Nanobody variants against an octopus CS domain-containing protein

Target, a CS domain-containing protein from Octopus (possibly one domain of it): MSNSTMEVKEPESVITEEIDLLTVRVNLSIPGLHVKKSFMPFTKQKPHNAKVSVKFEERRLEVDVIIEKKNVNYQFKIKKLPGAIIDCAEQYEKDKIILTLTKKAEESWVASLDDGLETDI

Starting nanobody, numbered sequentially rather than by an antibody scheme: EVQLVESGGGLVKPGGSLRLSCAASGFISGVDIRFWFRQAPGKEREFVSAIRKDGVTYYADSVKGRFTISRDNAKNSLYLQMNSLRAEDTAVYYCVTKILSGNIVSTYWGQGTLVTVSS

Predicted complex (target, then binder):
């Protein structure tokens, strides 16, 4: 099977919220992402229709979402976060990926977040 | 609900060593990250060290090579071994646990333990 060219897209929206001085939450709107319904509370569900890669480094964050049936690759890449992080936890909902970033230091990113996170620039 | 109790603080001479302990009580489920922060008189609280549940560690530049963070998951305990202490290490040291469970982020702080480094 030959590889086909997938359409590369950014998330439909990116909403970033500072939860506290150690925590920032990033909501990525990913249309077409499907997660199976769970009858147990607080269970984490992975999307069943997509391949998701989330990678982070001290000041970098990369998200790739491949939805083969839609021939689309959503990409969200931050080359330089406002500060260092030590963890990135992932949660999935229909049409959404929620990333919870843990900062290395107690600090506010609010000033930087007013302009949005710096992507591939 | 999680409660954190630090111990092991005290008076020590420059060049000396102390070992801080933090006992956690209550149910901890999900992803957790444990920290040591410190606050010297008249200064803002600053990061000292962190350790993830999988054992990966982080240090402020000012303490690298002198301080060692560790955790004992079976005892719900966090430790900070402090060697080669300096006067500028004088501060109240706080144990912090950050837990992500579902969409809920919970951050718990201990009461602090005083470390004084003086001749």
């Amino acid at each position: 099977m030959s590889n086909s060219t997938m359409e590369v897209k950014e998330p439909e929206s990116v909403i970033t919220e500072e939860i506290d001085l150690l925590t920032v939450r990033v909501n990525l709107s990913i249309p077409g992402l499907h997660v199976k319904k769970s009858f147990m509370p607080f269970t984490k569900q992975k999307p069943h229709n997509a391949k998701v890669s989330v990678k982070f480094e001290e000041r970098r964050l990369e998200v790739d979402v491949i939805i083969e049936k839609k021939n689309v690759n959503y990409q969200f890449k931050i080359k330089k976060l406002p500060g260092a992080i030590i963890d990135c936890a992932e949660q999935y909902e229909k049409d959404k990926i929620i990333l919870t970033l843990t900062k290395k230091a107690e600090e506010s990113w609010v000033a930087s977040l007013d302009d949005g996170l710096e992507t591939d620039i | 609900e999680v409660q954190l109790v630090e111990s092991g603080g005290g008076l020590v001479k420059p060049g000396g060593s102390l070992r801080l302990s933090c006992a956690a009580s209550g149910f901890i489920s999900g992803v957790d990250i444990r920290f040591w922060f410190r606050q010297a008189p008249g200064k803002e609280r600053e990061f000292v060290s962190a350790i993830r549940k999988d054992g990966v560690t982080y240090y402020a530049d000012s303490v690298k090579g002198r301080f060692t963070i560790s955790r004992d998951n079976a005892k719900n305990s966090l430790y900070l071994q402090m060697n080669s202490l300096r006067a500028e290490d004088t501060a109240v040291y706080y144990c912090v646990t950050k837990i992500l469970s579902g969409n809920i982020v919970s951050t718990y702080w201990g009461q602090g333990t005083l470390v004084t480094v003086s001749s």

Every structure and every effect on binding described here comes from computation, not from an experiment.

1. What happens when the binder takes I33N in CDR1 and V105Y in CDR3? Computed binding goes down, and the starting design remains the running best. There, I33 rests against target D87 and T102, and V105 against target T23. The variant cannot be placed reliably, so its contacts are unknown. Either a polar amide at 33 or a bulky ring at 105 could be responsible.

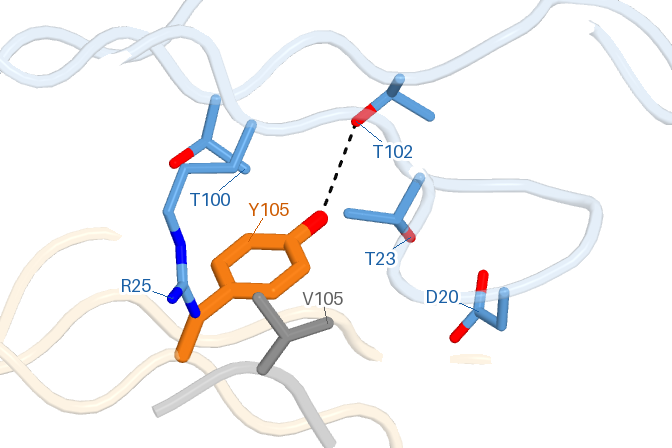
V105Y, with the old side chain in gray, the new one in orange, and target D20, T23, R25, T100 and T102 in blue. Only one of the repeated predictions is pictured each time, with dashes for its possible hydrogen bonds; the description keeps to bonds found in a majority of the models.

2. How does K98Q in CDR3 fare? It is predicted to be very harmful and is dropped. The lysine lies against target T102 and hydrogen-bonds to it, whereas the glutamine variant has no dependable pose. Glutamine can also form hydrogen bonds, but it is shorter and uncharged, so polarity alone seems insufficient here.

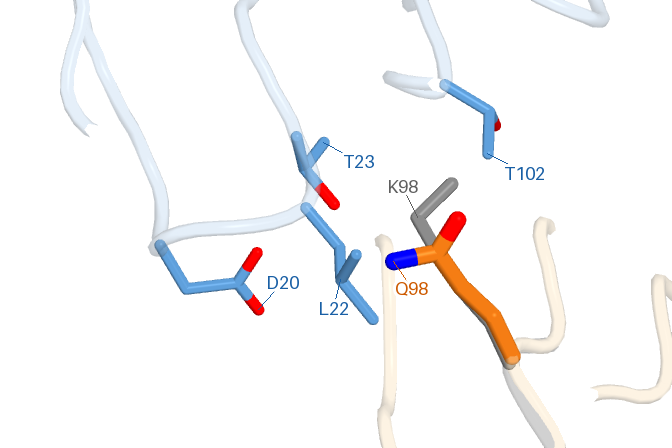
K98Q laid onto the earlier design's pose, with target D20, L22, T23 and T102.

3. What does I33V do in CDR1? It is expected to help greatly, and this variant becomes the running best. Valine touches target D87 and T102 just as isoleucine does, so the contacts do not explain the gain. Perhaps a nonpolar side chain one carbon smaller fits better. Binder D32 also now sits near target D87, bringing like charges together.

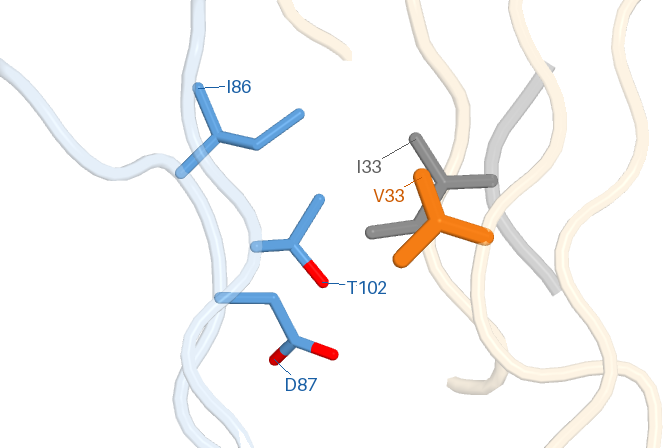
I33V beside target I86, D87 and T102.

4. With V33 in place, what follows from L100T in CDR3? Computed binding falls, so leucine stays. It lies against target Q91 and T100, while the new threonine only grazes Q91. The shorter, more polar side chain probably covers these strands less well, and the loss comes even though binder D32 is no longer close to target D87.

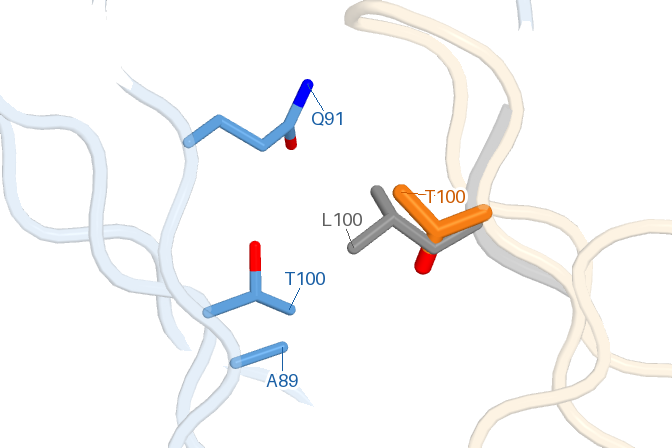
Binder mutation L100T beside target A89, Q91 and T100.

5. What about V33I together with I104D in CDR3? The pair is expected to hurt badly and is not kept. Isoleucine still meets target D87 and T102, but binder L100 loses its contact with target Q91. At 104, a faint touch on target R25 gives way to no lasting contact. Undoing variant 3 probably explains much of the drop, leaving the aspartate's share unclear.

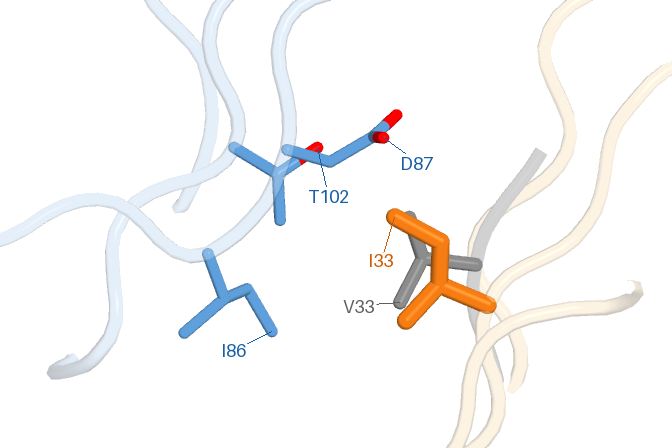
V33I beside target I86, D87 and T102.

6. How do D32L in CDR1 and Y58F in CDR2 affect the design? Computed binding goes up, and both enter the running best. Leucine replaces an acid near target D87 with a nonpolar contact to target A89, plausibly easing repulsion. Phenylalanine stays against target I86 but lacks tyrosine's hydrogen bond to that backbone. Meanwhile, binder K98 trades its hydrogen bond to target T102 for a salt bridge with D20 and contact with L22. Neither mutation can be credited alone.

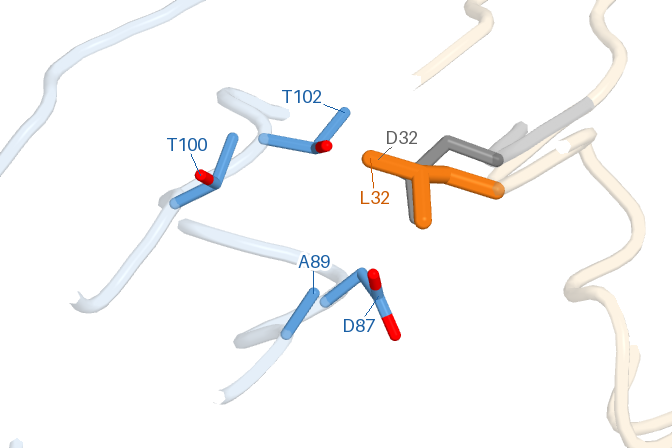
D32L among target D87, A89, T100 and T102.

7. What comes of F58W in CDR2 plus G102K in CDR3? Together they are predicted to be very harmful, and the running best stands. Tryptophan keeps the contact with target I86 and adds a hydrogen bond to its backbone. Lysine loses glycine's backbone hydrogen bond to target Q91 and finds no stable partner. That loss is a plausible cause, although the larger ring may also contribute.

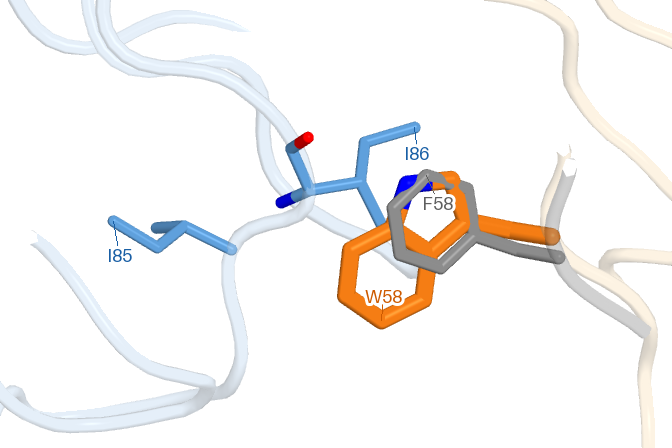
F58W beside target I85 and I86.

8. Where does K98V in CDR3 lead? It is predicted to be helpful and joins the running best. Lysine has a salt bridge with target D20, a hydrogen bond to T23 and contacts with L22 and T102. Valine only brushes T23 and T102, while binder V33 gains contact with target I86. Given the glutamine result, a compact nonpolar residue may be favored because it avoids the cost of stripping water from a polar group.

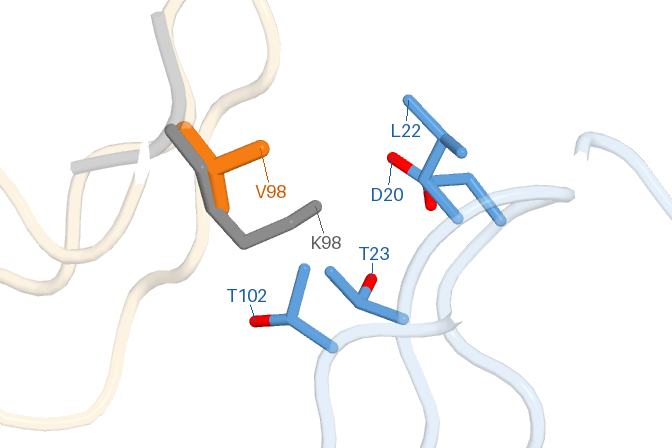
K98V among target D20, L22, T23 and T102.

9. What if R52K in CDR2 is combined with L100D in CDR3? Computed binding goes down, so neither is kept. Lysine reproduces arginine's hydrogen bond to the target I86 backbone, along with its packing and salt bridge at D87. Aspartate exchanges leucine's packing against target Q91 for a hydrogen bond to it and a salt bridge with target R25. The contacts do not explain the decline, though new polar bonds may not repay the cost of burying a charge.

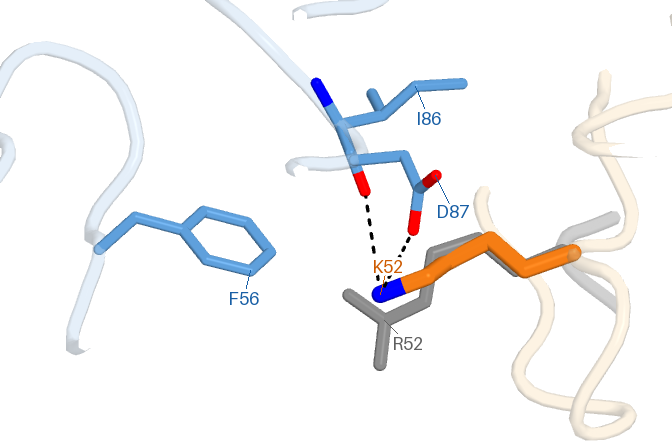
R52K beside target F56, I86 and D87.

10. How does the design respond to T107N in CDR3? The mutation is predicted to be harmless, with no clear benefit, and the running best keeps threonine. Both side chains hydrogen-bond to target D20, which suggests that either small polar residue can serve this acid.

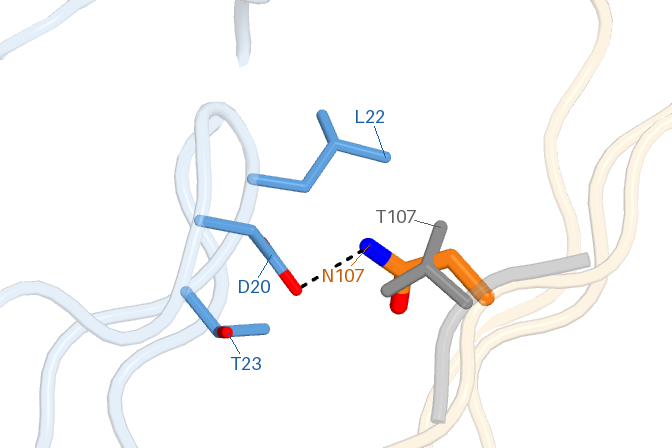
T107N beside target D20, L22 and T23.

11. What is the effect of V33E in CDR1 with G102V in CDR3? Computed binding drops sharply, and both are discarded. In the running best, V33 nestles against target I86, D87 and T102, and the G102 backbone bonds to target Q91. No trustworthy pose emerges for the variant. Glutamate might repel D87, and valine might resist a loop shape that glycine allows, but their effects cannot be separated.

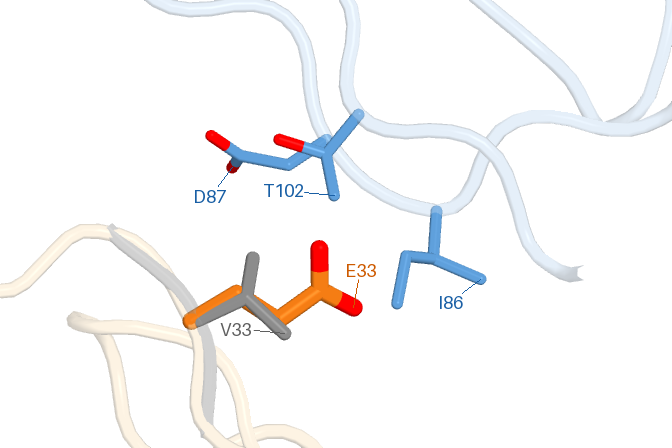
V33E laid onto the earlier design's pose, with target I86, D87 and T102.

12. What does adding a hydroxyl through F35Y in CDR1 do? It is expected to hurt severely, so phenylalanine remains. Its ring sits against target L22, I86 and T102, and the tyrosine variant cannot be positioned with confidence. The hydroxyl may lack room or a bonding partner in this largely nonpolar patch.

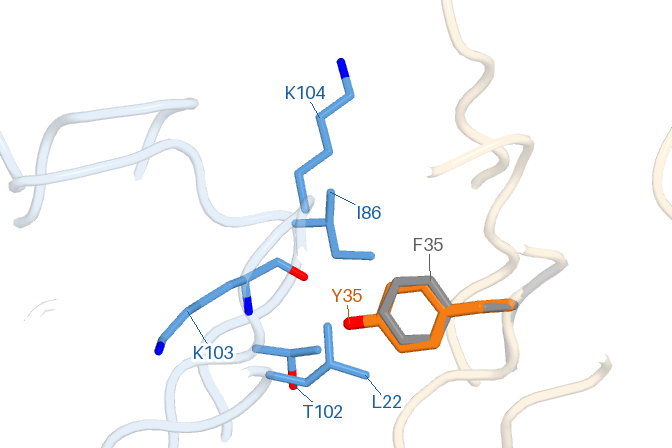
F35Y laid onto the earlier design's pose, with target L22, I86, T102, K103 and K104.

13. And F35V at the same position? Computed binding is about level, leaving the running best unchanged. Valine retains only a light touch on target I86. Binder R52 and W109 gain contacts with target F56 and L22, respectively, while binder V33 leaves target D87 and R52 loses its bond to the I86 backbone. These shifts may offset one another, and the site seems to accept a smaller nonpolar residue more readily than an added hydroxyl.

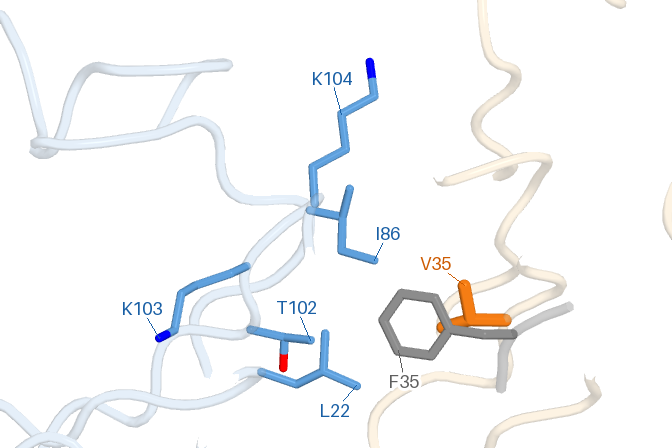
F35V among target L22, I86, T102, K103 and K104.

14. How do L100I and G102R, both in CDR3, turn out? The combination is predicted to be harmful and is set aside. Isoleucine preserves the contact with target Q91, but arginine merely skims that residue, without glycine's backbone hydrogen bond. Binder N103 gains hydrogen bonds to target Q91 and E93 while leaving F42. The loop may be settling less favorably, though neither mutation is tested alone.

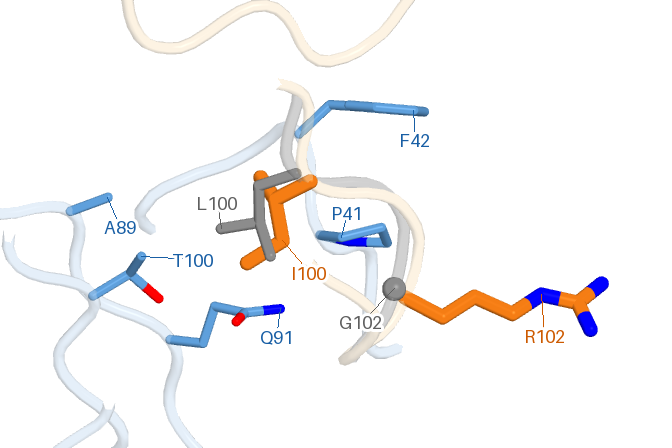
L100I and G102R with target P41, F42, A89, Q91 and T100.

15. What does N103I bring to CDR3? Computed binding goes down steeply, and asparagine is retained. N103 lies against target F42 and bonds through its backbone to target R25, while the variant's placement is too uncertain to read. A nonpolar side chain that branches near the backbone may disfavor the loop shape behind those contacts.

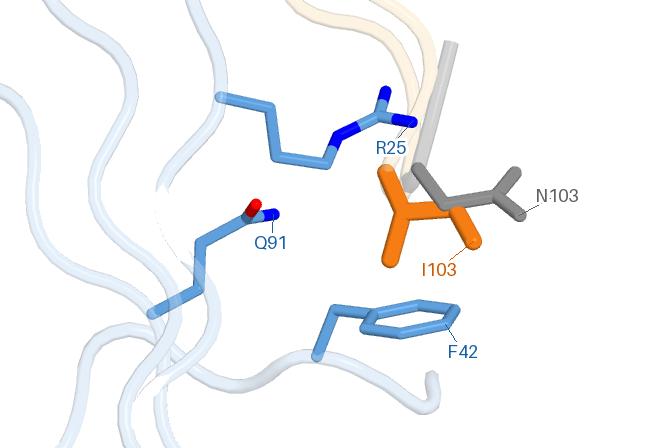
N103I laid onto the earlier design's pose, with target R25, F42 and Q91.

16. What happens with K53Y in CDR2 and N103F in CDR3? The pair is expected to hurt greatly and is not carried forward. Replacing K53 removes a positive charge near target K44, which in principle eases repulsion, but replacing N103 puts its contacts with target R25 and F42 at risk. With no reliable pose, this variant alone cannot show which mutation matters.

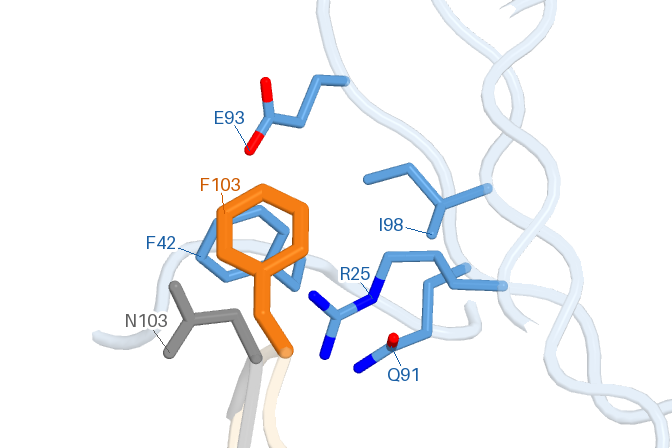
N103F laid onto the earlier design's pose, with target R25, F42, Q91, E93 and I98.

17. How does CDR2 respond to R52Y and F58D? They are predicted to be highly harmful together, so both are dropped. In the running best, R52 forms a salt bridge with target D87 and bonds to the backbone of target I86, a residue that F58 also touches. The variant has no convincing pose. Removing a positive charge and adding a negative one probably suits the area around D87 poorly, and ring packing is sacrificed too.

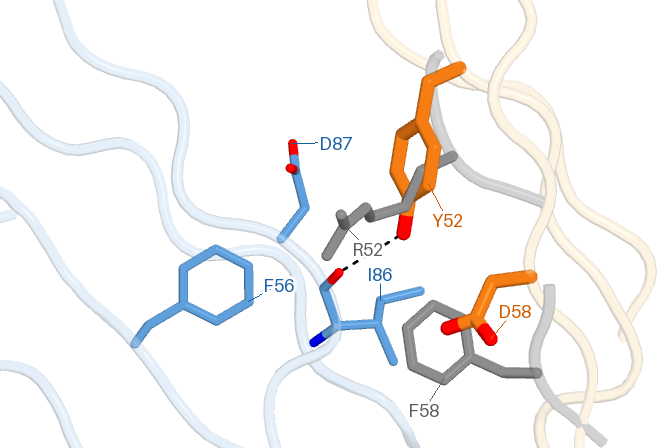
R52Y and F58D beside target F56, I86 and D87.

18. What does N103F do by itself? Computed binding falls a long way, and the running best holds. The binder shifts on the target, and phenylalanine just grazes target R25, with neither the backbone hydrogen bond nor the contact with target F42. This mutation could therefore suffice to explain variant 16. Along with N103I, it suggests that larger nonpolar residues fit this loop position poorly.

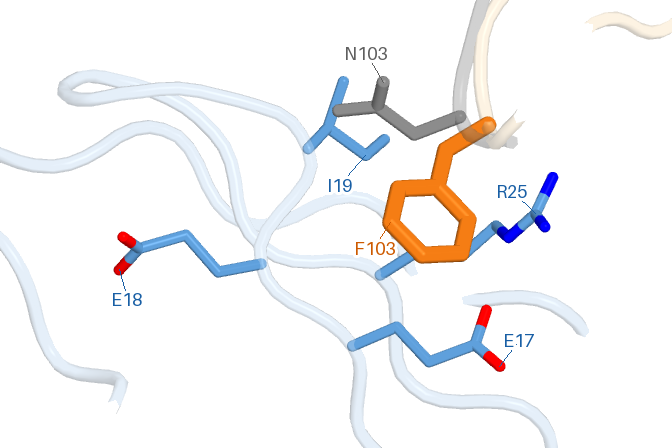
N103F, with the old binder laid onto the new pose, near target E17, E18, I19 and R25.

The overall best is variant 8, which carries D32L, I33V, Y58F and K98V. Its modelled interface is confident, and its computed binding is far better than that of the starting design.

Final sequence: EVQLVESGGGLVKPGGSLRLSCAASGFISGVLVRFWFRQAPGKEREFVSAIRKDGVTFYADSVKGRFTISRDNAKNSLYLQMNSLRAEDTAVYYCVTVILSGNIVSTYWGQGTLVTVSS

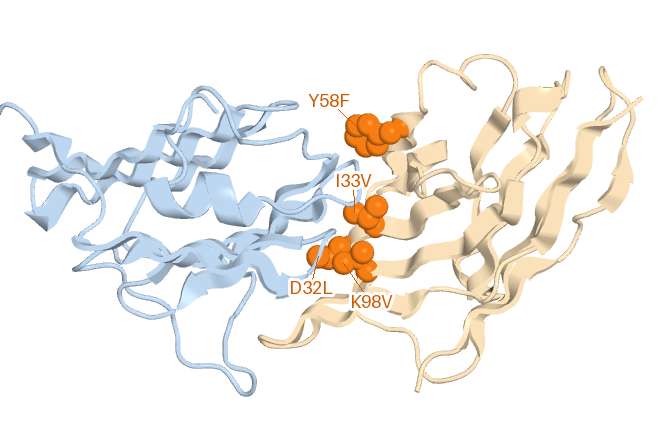
The whole final complex, with the target in pale blue, the binder in pale orange and the side chains that differ from the start as orange spheres.

What, then, does this target want from a binder? The predictions favor well-sized nonpolar side chains over the target strands bearing I86, A89, T100 and T102. The clearest evidence is for valine at binder positions 33 and 98, with L32 and F58 supported as a pair. Leucine is preferred at binder position 100, and phenylalanine or valine serves at 35.

Around these residues, the favored model pairs binder R52 with target D87, framework R45 with target E106, and a small polar residue at binder position 107 with target D20. Binder G102 and N103 supply backbone hydrogen bonds to target Q91 and R25. Framework F37, F47 and W109 rest against target L22, K104 and E106, though no variant tests the framework.

The predictions argue against tyrosine at binder position 35, glutamine at 98, threonine at 100 and bulky nonpolar residues at 103. Polar residues at 33 and replacements for G102 also look unfavorable, but appear only alongside other mutations. Overall, computed binding seems to reward fit more than extra hydrogen bonds or salt bridges.